The target was S-adenosylmethionine decarboxylase, possibly a single domain of it.

Target sequence: MKNIAPEIFRQRLMVEGFYTITVTREKLDTYLRELAQHLELKIYGDPIIFSPASGMGKEENQGFDAFVPLIDSGISAYVWSAHKFFSIVIYTCKGFDEGKAIAYTKDFFKTTVDVEMMSF

Starting antibody Fv, with heavy (HC) and light (LC) chains each numbered sequentially: VH: EVQLVESGGGLVQPGRSLRLSCAASGFTVGDNKMHWVRQAPGKGLEWVSGISIIGSRIDYADSVKGRFTISRDNAKNSLYLQMNSLRAEDTALYYCAKDAGYDSETGELRSYWGQGTLVTVSS VL: DIQMTQSPSSLSASVGDRVTITCRASQSVGNDLNWFQHKPGKAPKLLIYGASNLASGVPSRFSGSGSGTDFTLTISSLQPEDFATYYCQQDADVTIWTFGQGTKLEIK

Predicted structure:
């Protein structure tokens, strides 16, 4: 992917994997807040968390869609409860430690296999 | 190698205070959820307190709330339990514990505990 | 508060026996249930996490099952080194842990 705006700093990381915990709204709220703090990224507003299960019922779509706005962009998180799968994206205009992001995410979700990650 | 070493236990009179310390090595205390757990003589394990990574999430067992304070010092890589207004029922072996997570060297999911420090509250 | 009740409180068994210990939560903990082994003079050791996942270095004779409120730890063929007290522990809360009262296993 070409960097068409090299004068604008952007750091972006996708991390995804399979979890063993039970993910709840409270835990996901905590995850987003703690991840941001751990990476020294300041939260601009409270995490926004929706469950796509309302009324539509398909188990593979039940879970959470979440976002926490940061002063320096945002973190999104997606959870598929039936598959016990998560996928997160950290998008910032401020540098952050990707190793810390990956380690914290693995620990929080107590993954049974290594996570996949992509910087883009 | 991950280690947790508790200290500061001893014999104290009821109503007095004591501060427990837990020195950690092989991981960073500030990067982990940390807990204190105790075991009274002849009893089972009882959770006492926990502190989150950012330290803004702190909880206590009802039996110690208002008397005990969990804290940490990231520069010393240590966890503390300040115990005030001690009572006979606080007599126990106190463990420091790291929440389950991956060992940075082995990649294995583990939970780590110290060997405990004994607190005896007696007249 | 979530309460964890183990059964039995104690038991005796012979080497080679299949042993089952149960744990009941006062409200659903999903699959956020761990099992610990605690031997005198040693720190507690994690055996099972997330109800059914074997922790690293734990022999395959240990297994866990259940979800919600009812959980089971099974030792398929008891060994002499399995003499210990076993605890279930919920970690469904963000910072709070709750332990069962423990099950003391004595080998005949």
């Amino acid at each position: 992917m070409k960097n068409i705006a090299p004068e604008i700093f952007r750091q972006r990381l996708m991390v995804e994997g399979f979890y063993t915990i039970t993910v709840t709204r409270e835990k996901l709220d905590t995850y987003l807040r703690e991840l941001a703090q751990h990476l020294e990224l300041k939260i601009y507003g409270d995490p926004i968390i929706f469950s796509p299960a309302s009324g539509m019922g398909k188990e593979e779509n039940q879970g959470f869609d979440a976002f926490v706005p940061l002063i320096d962009s945002g973190i999104s998180a997606y959870v598929w409860s039936a598959h016990k799968f998560f996928s997160i994206v950290i998008y910032t205009c401020k540098g952050f430690d990707e190793g810390k992001a990956i380690a914290y995410t693995k620990d929080f979700f107590k993954t049974t296999v290594d996570v996949e990650m992509m910087s883009f | 190698e991950v280690q947790l070493v508790e200290s500061g236990g001893g014999l104290v009179q009821p109503g007095r205070s004591l501060r427990l310390s837990c020195a950690a090595s092989g991981f960073t205390v500030g990067d982990n959820k940390m807990h204190w757990v105790r075991q009274a003589p002849g009893k089972g394990l009882e959770w006492v307190s926990g502190i989150s990574i950012i330290g803004s999430r702190i909880d206590y067992a009802d039996s110690v709330k208002g008397r005990f304070t969990i804290s940490r010092d990231n520069a010393k890589n240590s966890l503390y339990l300040q115990m005030n207004s001690l009572r006979a029922e606080d007599t126990a072996l106190y463990y420091c514990a790291k929440d389950a997570g991956y060992d940075s060297e082995t990649g294995e999911l583990r939970s780590y505990w110290g060997q405990g420090t004994l607190v005896t509250v007696s007249s | 508060d979530i309460q964890m009740t183990q059964s039995p409180s104690s038991l005796s068994a012979s080497v080679g026996d299949r042993v089952t210990i149960t744990c009941r939560a006062s409200q659903s903990v999903g699959n956020d249930l761990n099992w610990f082994q605690h031997k005198p003079g040693k720190a507690p050791k994690l055996l099972i996490y997330g109800a059914s996942n074997l922790a690293s270095g734990v022999p395959s004779r240990f297994s866990g099952s259940g979800s919600g409120t009812d959980f089971t730890l099974t030792i398929s063929s008891l060994q002499p080194e399995d003499f210990a007290t076993y605890y279930c522990q919920q970690d469904a809360d963000v910072t709070i842990w709750t332990f069962g009262q423990g099950t003391k296993l004595e080998i005949k």

All structures and effects on binding described here were computed, not measured.

When HC D was swapped to F at position 31, in CDR-H1, predicted binding went down sharply. The aspartate had rested against target H38, and the phenylalanine kept that contact while also reaching target K100. An acid may suit this polar, basic patch better than a bulky ring does. The starting design remained the incumbent.

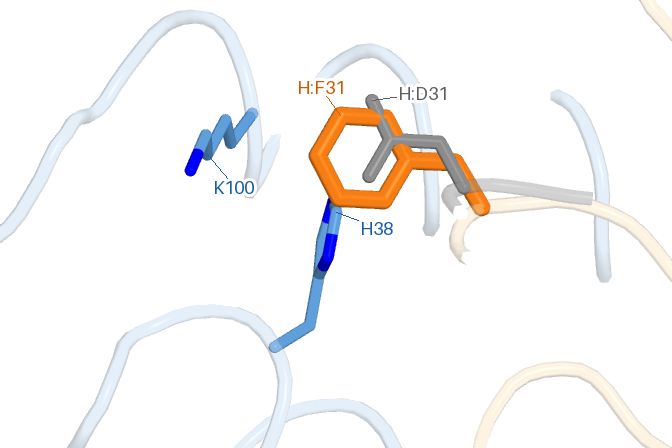
HC D to F at position 31 beside target H38 and K100, with the old side chain in gray, the new one in orange and target residues in blue. Throughout, dashed lines are the polar contacts of just the one model drawn; only those that persist from model to model count as bonds in the text.

The predicted effect of HC S to N at position 52, in CDR-H2, was neutral. Serine and asparagine both only grazed target E34, so the longer polar side chain apparently added nothing. The swap was not kept.

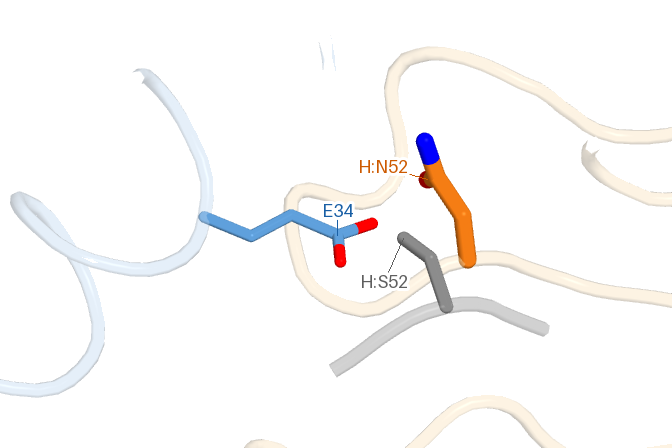
HC S to N at position 52, with target E34.

With HC K to I at position 33 and HC S to G at position 52, the binder fell far short of the incumbent in the prediction. Both original residues had lightly touched target E34, and the variant could not be placed reliably on the target. Removing a positive charge and a hydroxyl near that acid may have hurt, but neither swap could be blamed individually.

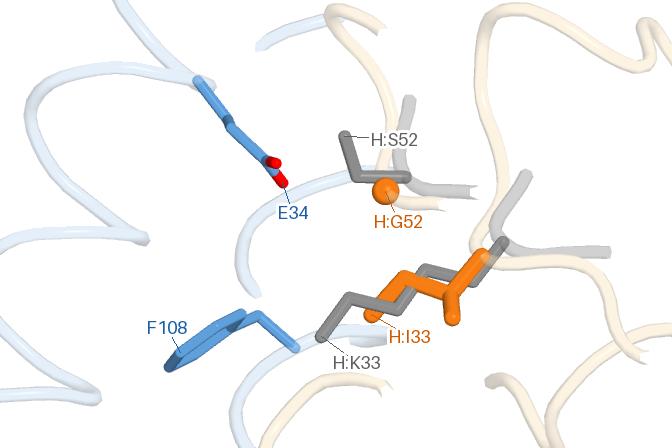
HC K to I at position 33 and S to G at position 52, with target E34 and F108.

The variant with HC I to A at position 54 and HC G to S at position 101 was predicted to bind more avidly than the incumbent. In CDR-H2, the isoleucine had leaned on target Q37. The alanine lay against both E34 and Q37 of that helix and hydrogen-bonded to Q37 through its backbone, which suggested that a smaller side chain let the loop settle closer. In CDR-H3, the serine only brushed target D107, as the glycine had.

Elsewhere, HC S56 gained a hydrogen bond to target E34, HC D99 a salt bridge to target K110, and LC Y49 a contact with target T112. HC R57 lost its salt bridge to target E26, and HC Y102 its hydrogen bonds to target D107 and T111. Both swaps were carried forward in the new incumbent.

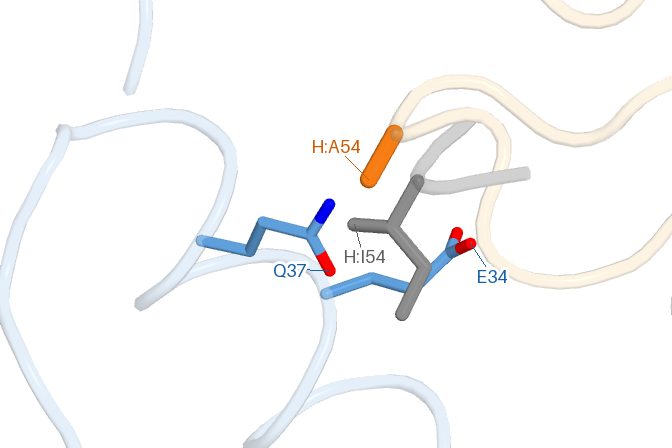
HC I to A at position 54, with target E34 and Q37.

The likely effect of HC A to E at position 54 with HC Y to L at position 102 was that predicted binding got much weaker. The glutamate still touched target Q37 but gave up the backbone bond and the contact with E34, whose like charge may have repelled it. In CDR-H3, the tyrosine had lain along target T112, V113 and D114 and bonded to the D114 backbone, whereas the leucine met only target K106. Either swap could have caused the drop, and neither was kept.

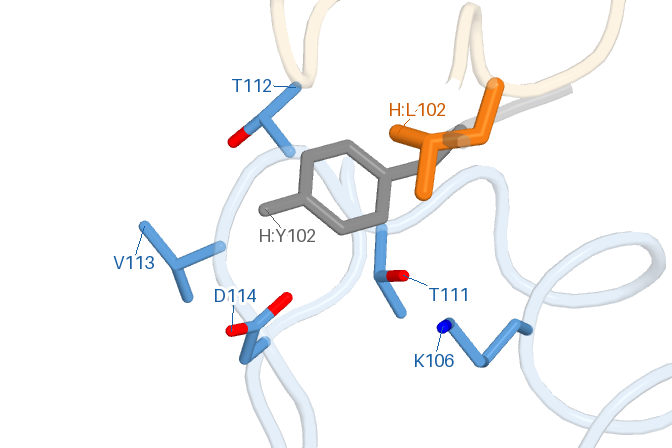
HC Y to L at position 102, with target K106, T111, T112, V113 and D114.

Against the incumbent, HC A to I at position 54 with HC L to I at position 109 lost on predicted binding by a wide margin. The restored isoleucine touched target E34 and Q37 but lacked the backbone bond to Q37, again suggesting that bulk held the loop off the helix. In CDR-H3, position 109 went from skimming target K110 and T111 to resting on K110, with an effect that could not be separated out. The salt bridge from HC R57 to target E26 returned without rescuing the variant.

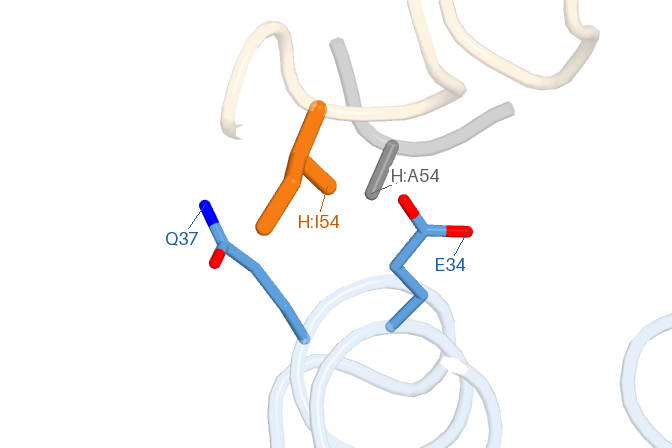
HC A to I at position 54, with target E34 and Q37.

When HC S to P at position 56 and LC D to E at position 32 were applied, modelled binding dropped steeply. Proline has neither a hydroxyl nor a backbone NH to donate, and the serine's hydrogen bond to target E34 disappeared. In CDR-L1, the glutamate preserved the aspartate's salt bridge to target K27 and its bond to the target T22 backbone, and also touched I21. However, hydrogen bonds from HC A54 to target Q37 and from LC N31 to target T22 were lost, as was the salt bridge from HC D99 to target K110. New salt bridges elsewhere did not appear to compensate, and the incumbent stood.

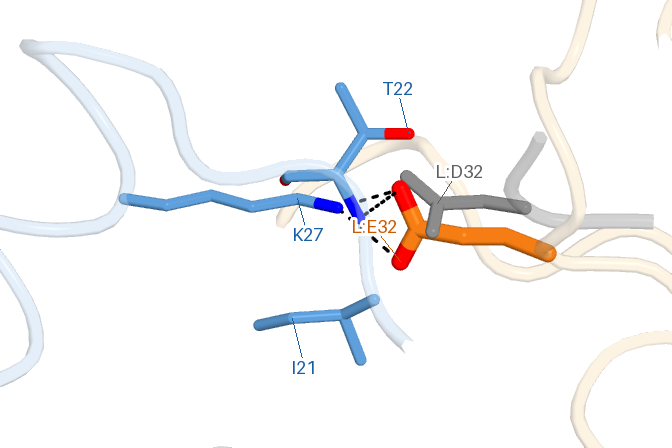
LC D to E at position 32, with target I21, T22 and K27.

The computed effect of HC K to R at position 33, in CDR-H1, was strongly negative. The lysine had no consistent contact with the target in the incumbent, yet the arginine variant yielded no trustworthy binding pose. The contacts did not explain this. Since the charge was unchanged, the size or shape of the side chain may have mattered.

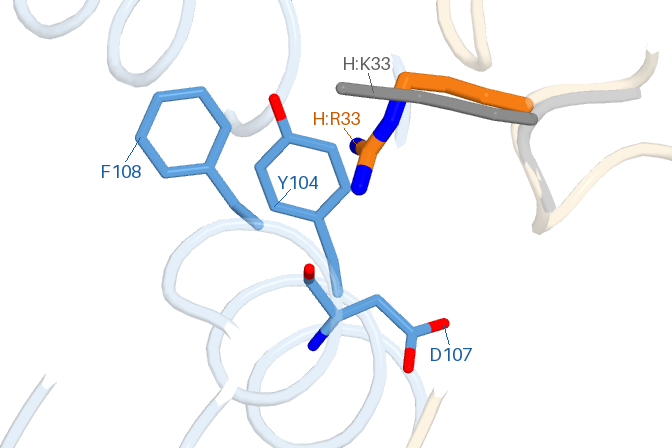
HC K to R at position 33, laid onto the earlier design's pose, with target Y104, D107 and F108.

Assessed alone, LC D to E at position 32 was predicted to underperform the incumbent. The glutamate kept the salt bridge to target K27 and touched I21, but this time lost the aspartate's packing and hydrogen bond at T22. LC N31 also lost its backbone bond to target T22, and LC Y49 left target T20. The extra methylene probably disturbed the fit against this target loop. The drop was smaller than when this swap was paired with HC proline 56, implying that the proline had carried a cost of its own.

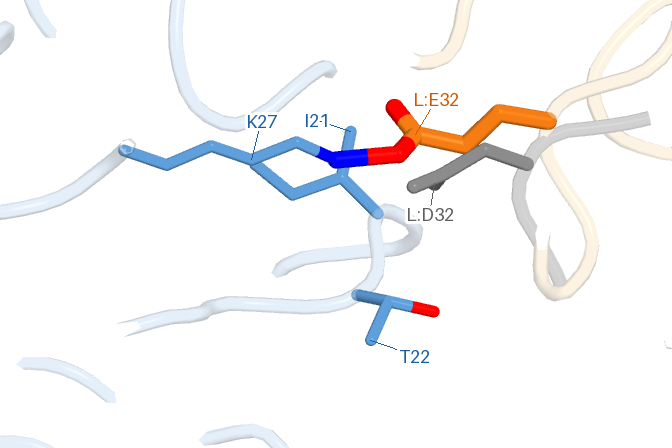
LC D to E at position 32, with target I21, T22 and K27.

The variant with HC S to N at position 56 and LC Y to E at position 49 was expected to bind far less avidly than the incumbent. The binder took up a different pose, with the asparagine against target H38 and the serine's bond to E34 gone. The framework tyrosine had covered target T20 and T112, while the glutamate scarcely reached T112. Losing either the hydroxyl bond or the ring's broad surface could have unseated the binder.

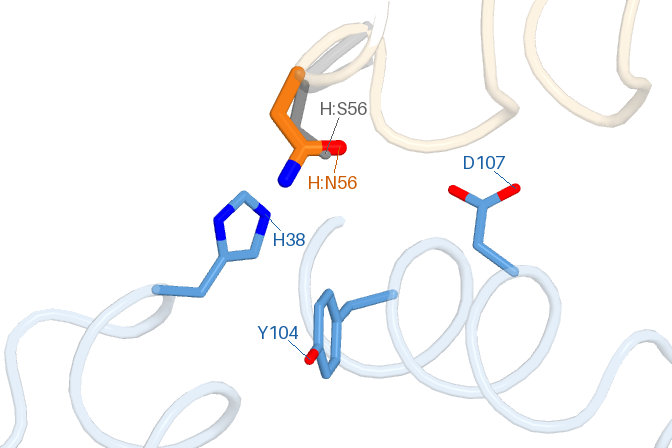
HC S to N at position 56, with the old binder laid onto the new pose and target H38, Y104 and D107 drawn.

The predicted result of HC A to R at position 54 with LC Y to I at position 49 was much weaker binding. No dependable pose emerged, so the new contacts were unknown. Arginine may have been too large for the alanine's place beside target E34 and Q37, and isoleucine may have been a poor substitute for the ring on target T20 and T112. Neither swap was retained.

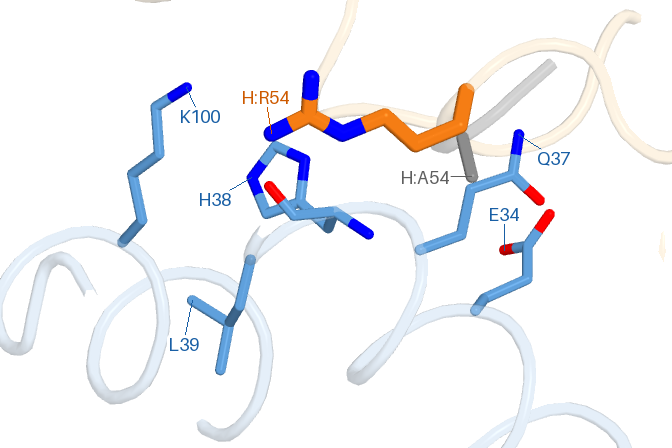
HC A to R at position 54, laid onto the earlier design's pose, with target E34, Q37, H38, L39 and K100.

Against the incumbent, HC I to V at position 53, in CDR-H2, won on modelled binding. The valine kept the isoleucine's packing on target H38 and Y104 and added a backbone hydrogen bond to target E34. HC A54 also gained a backbone bond to E34, while HC R57 regained its salt bridge to target E26 and HC Y102 its bond to target D107. Trimming one carbon seemed to bring the loop backbone within reach of E34 while preserving the hydrophobic contact. This variant became the incumbent.

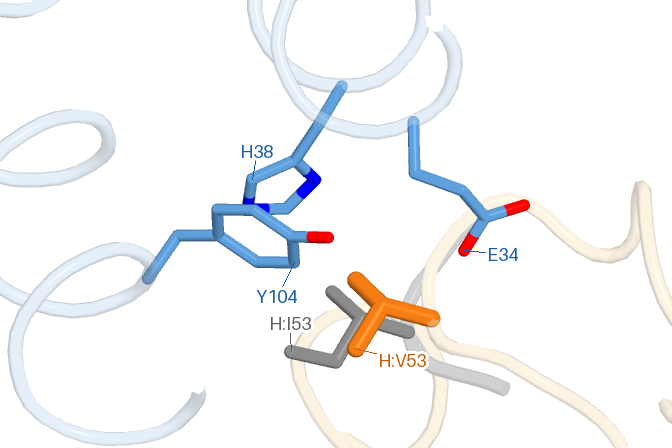
HC I to V at position 53, with target E34, H38 and Y104.

When HC S to L at position 101 and HC Y to A at position 102 were applied, predicted binding stayed about flat. The leucine, like the serine, hardly met target D107. The tyrosine had packed on target K106, K110 and T111 and bonded to D107 and T111, whereas the alanine just skirted T111 and T112. New contacts may have offset this loss: HC D31 bonded to target H38, HC L109 met target T112, and LC N31 bonded to the target T22 backbone. The tyrosine thus looked dispensable in this setting, but the incumbent was unchanged.

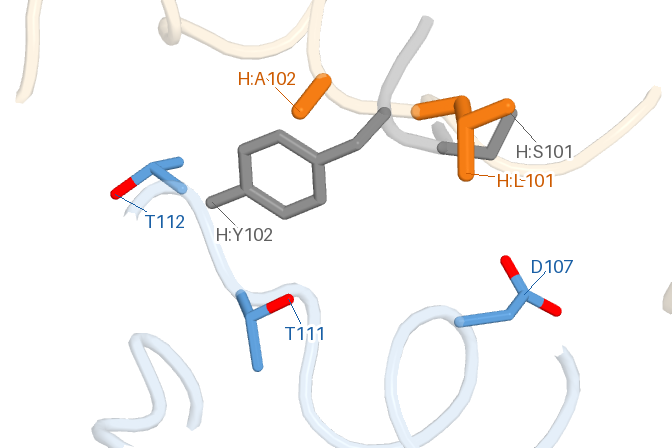
HC Y to A at position 102 and S to L at position 101, with the old binder laid onto the new pose and target D107, T111 and T112 drawn.

The predicted effect of HC R to K at position 57 with HC A to L at position 100 was positive. In CDR-H2, the arginine's salt bridge to target E26 gave way to a faint lysine contact with E34. In CDR-H3, the leucine packed on target K110, which the alanine had hardly reached, plausibly using the lysine's hydrocarbon stem. HC D99 lost its salt bridge to K110 and LC Y49 its contact with target T112, while LC D93 no longer sat near the like-charged target E26. Better packing and less repulsion could both have helped, though neither swap was tested alone. Both were kept.

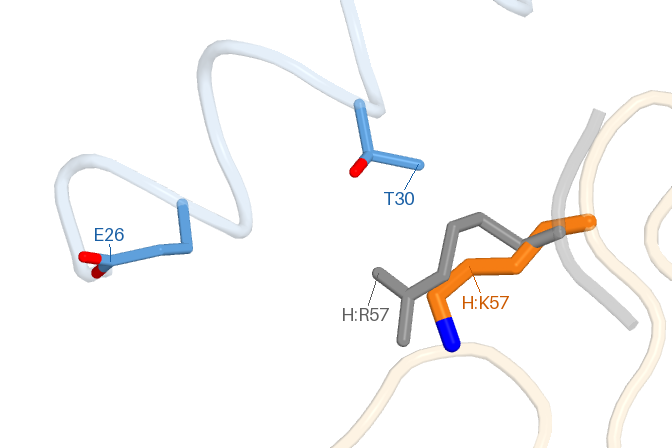
HC R to K at position 57, with target E26 and T30.

That variant was the best overall, with a confidently modelled interface and far better predicted binding than the start. It carried five HC swaps: I to V at 53, I to A at 54, R to K at 57, A to L at 100 and G to S at 101.

Final sequence: VH: EVQLVESGGGLVQPGRSLRLSCAASGFTVGDNKMHWVRQAPGKGLEWVSGISVAGSKIDYADSVKGRFTISRDNAKNSLYLQMNSLRAEDTALYYCAKDLSYDSETGELRSYWGQGTLVTVSS VL: DIQMTQSPSSLSASVGDRVTITCRASQSVGNDLNWFQHKPGKAPKLLIYGASNLASGVPSRFSGSGSGTDFTLTISSLQPEDFATYYCQQDADVTIWTFGQGTKLEIK

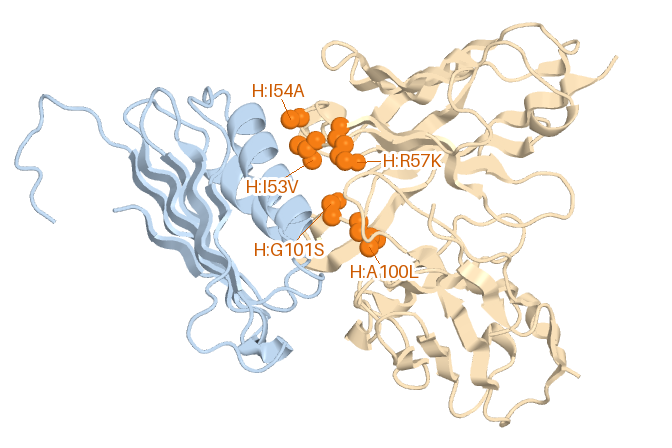
The whole final complex, with the target in pale blue, the binder in pale orange and side chains that differ from the start as orange spheres.

Along the target helix bearing E34, Q37 and H38, the predictions favored a compact CDR-H2 able to hydrogen-bond through its backbone. That meant valine at HC 53 against target H38 and Y104, alanine at HC 54, and serine at HC 56 bonding to target E34, aided by HC S52. Around target K110, the best design used leucine at HC 100 for packing and LC D91 for a salt bridge. HC Y102 added contacts there, although it could be replaced in one paired swap. At target T20 to T22 and K27, the preferred arrangement was a short acid at LC 32, flanked by hydrogen bonds from LC N31 and the ring of LC Y49.

The predictions argued against phenylalanine at HC 31, arginine at HC 33 and glutamate at LC 32. They also disfavored larger residues at HC 54 and replacement of HC K33 with isoleucine, HC S56 or LC Y49, though that evidence came from paired swaps. The salt bridge to target E26 appeared expendable, and a close backbone fit against E34 and Q37 seemed to matter more.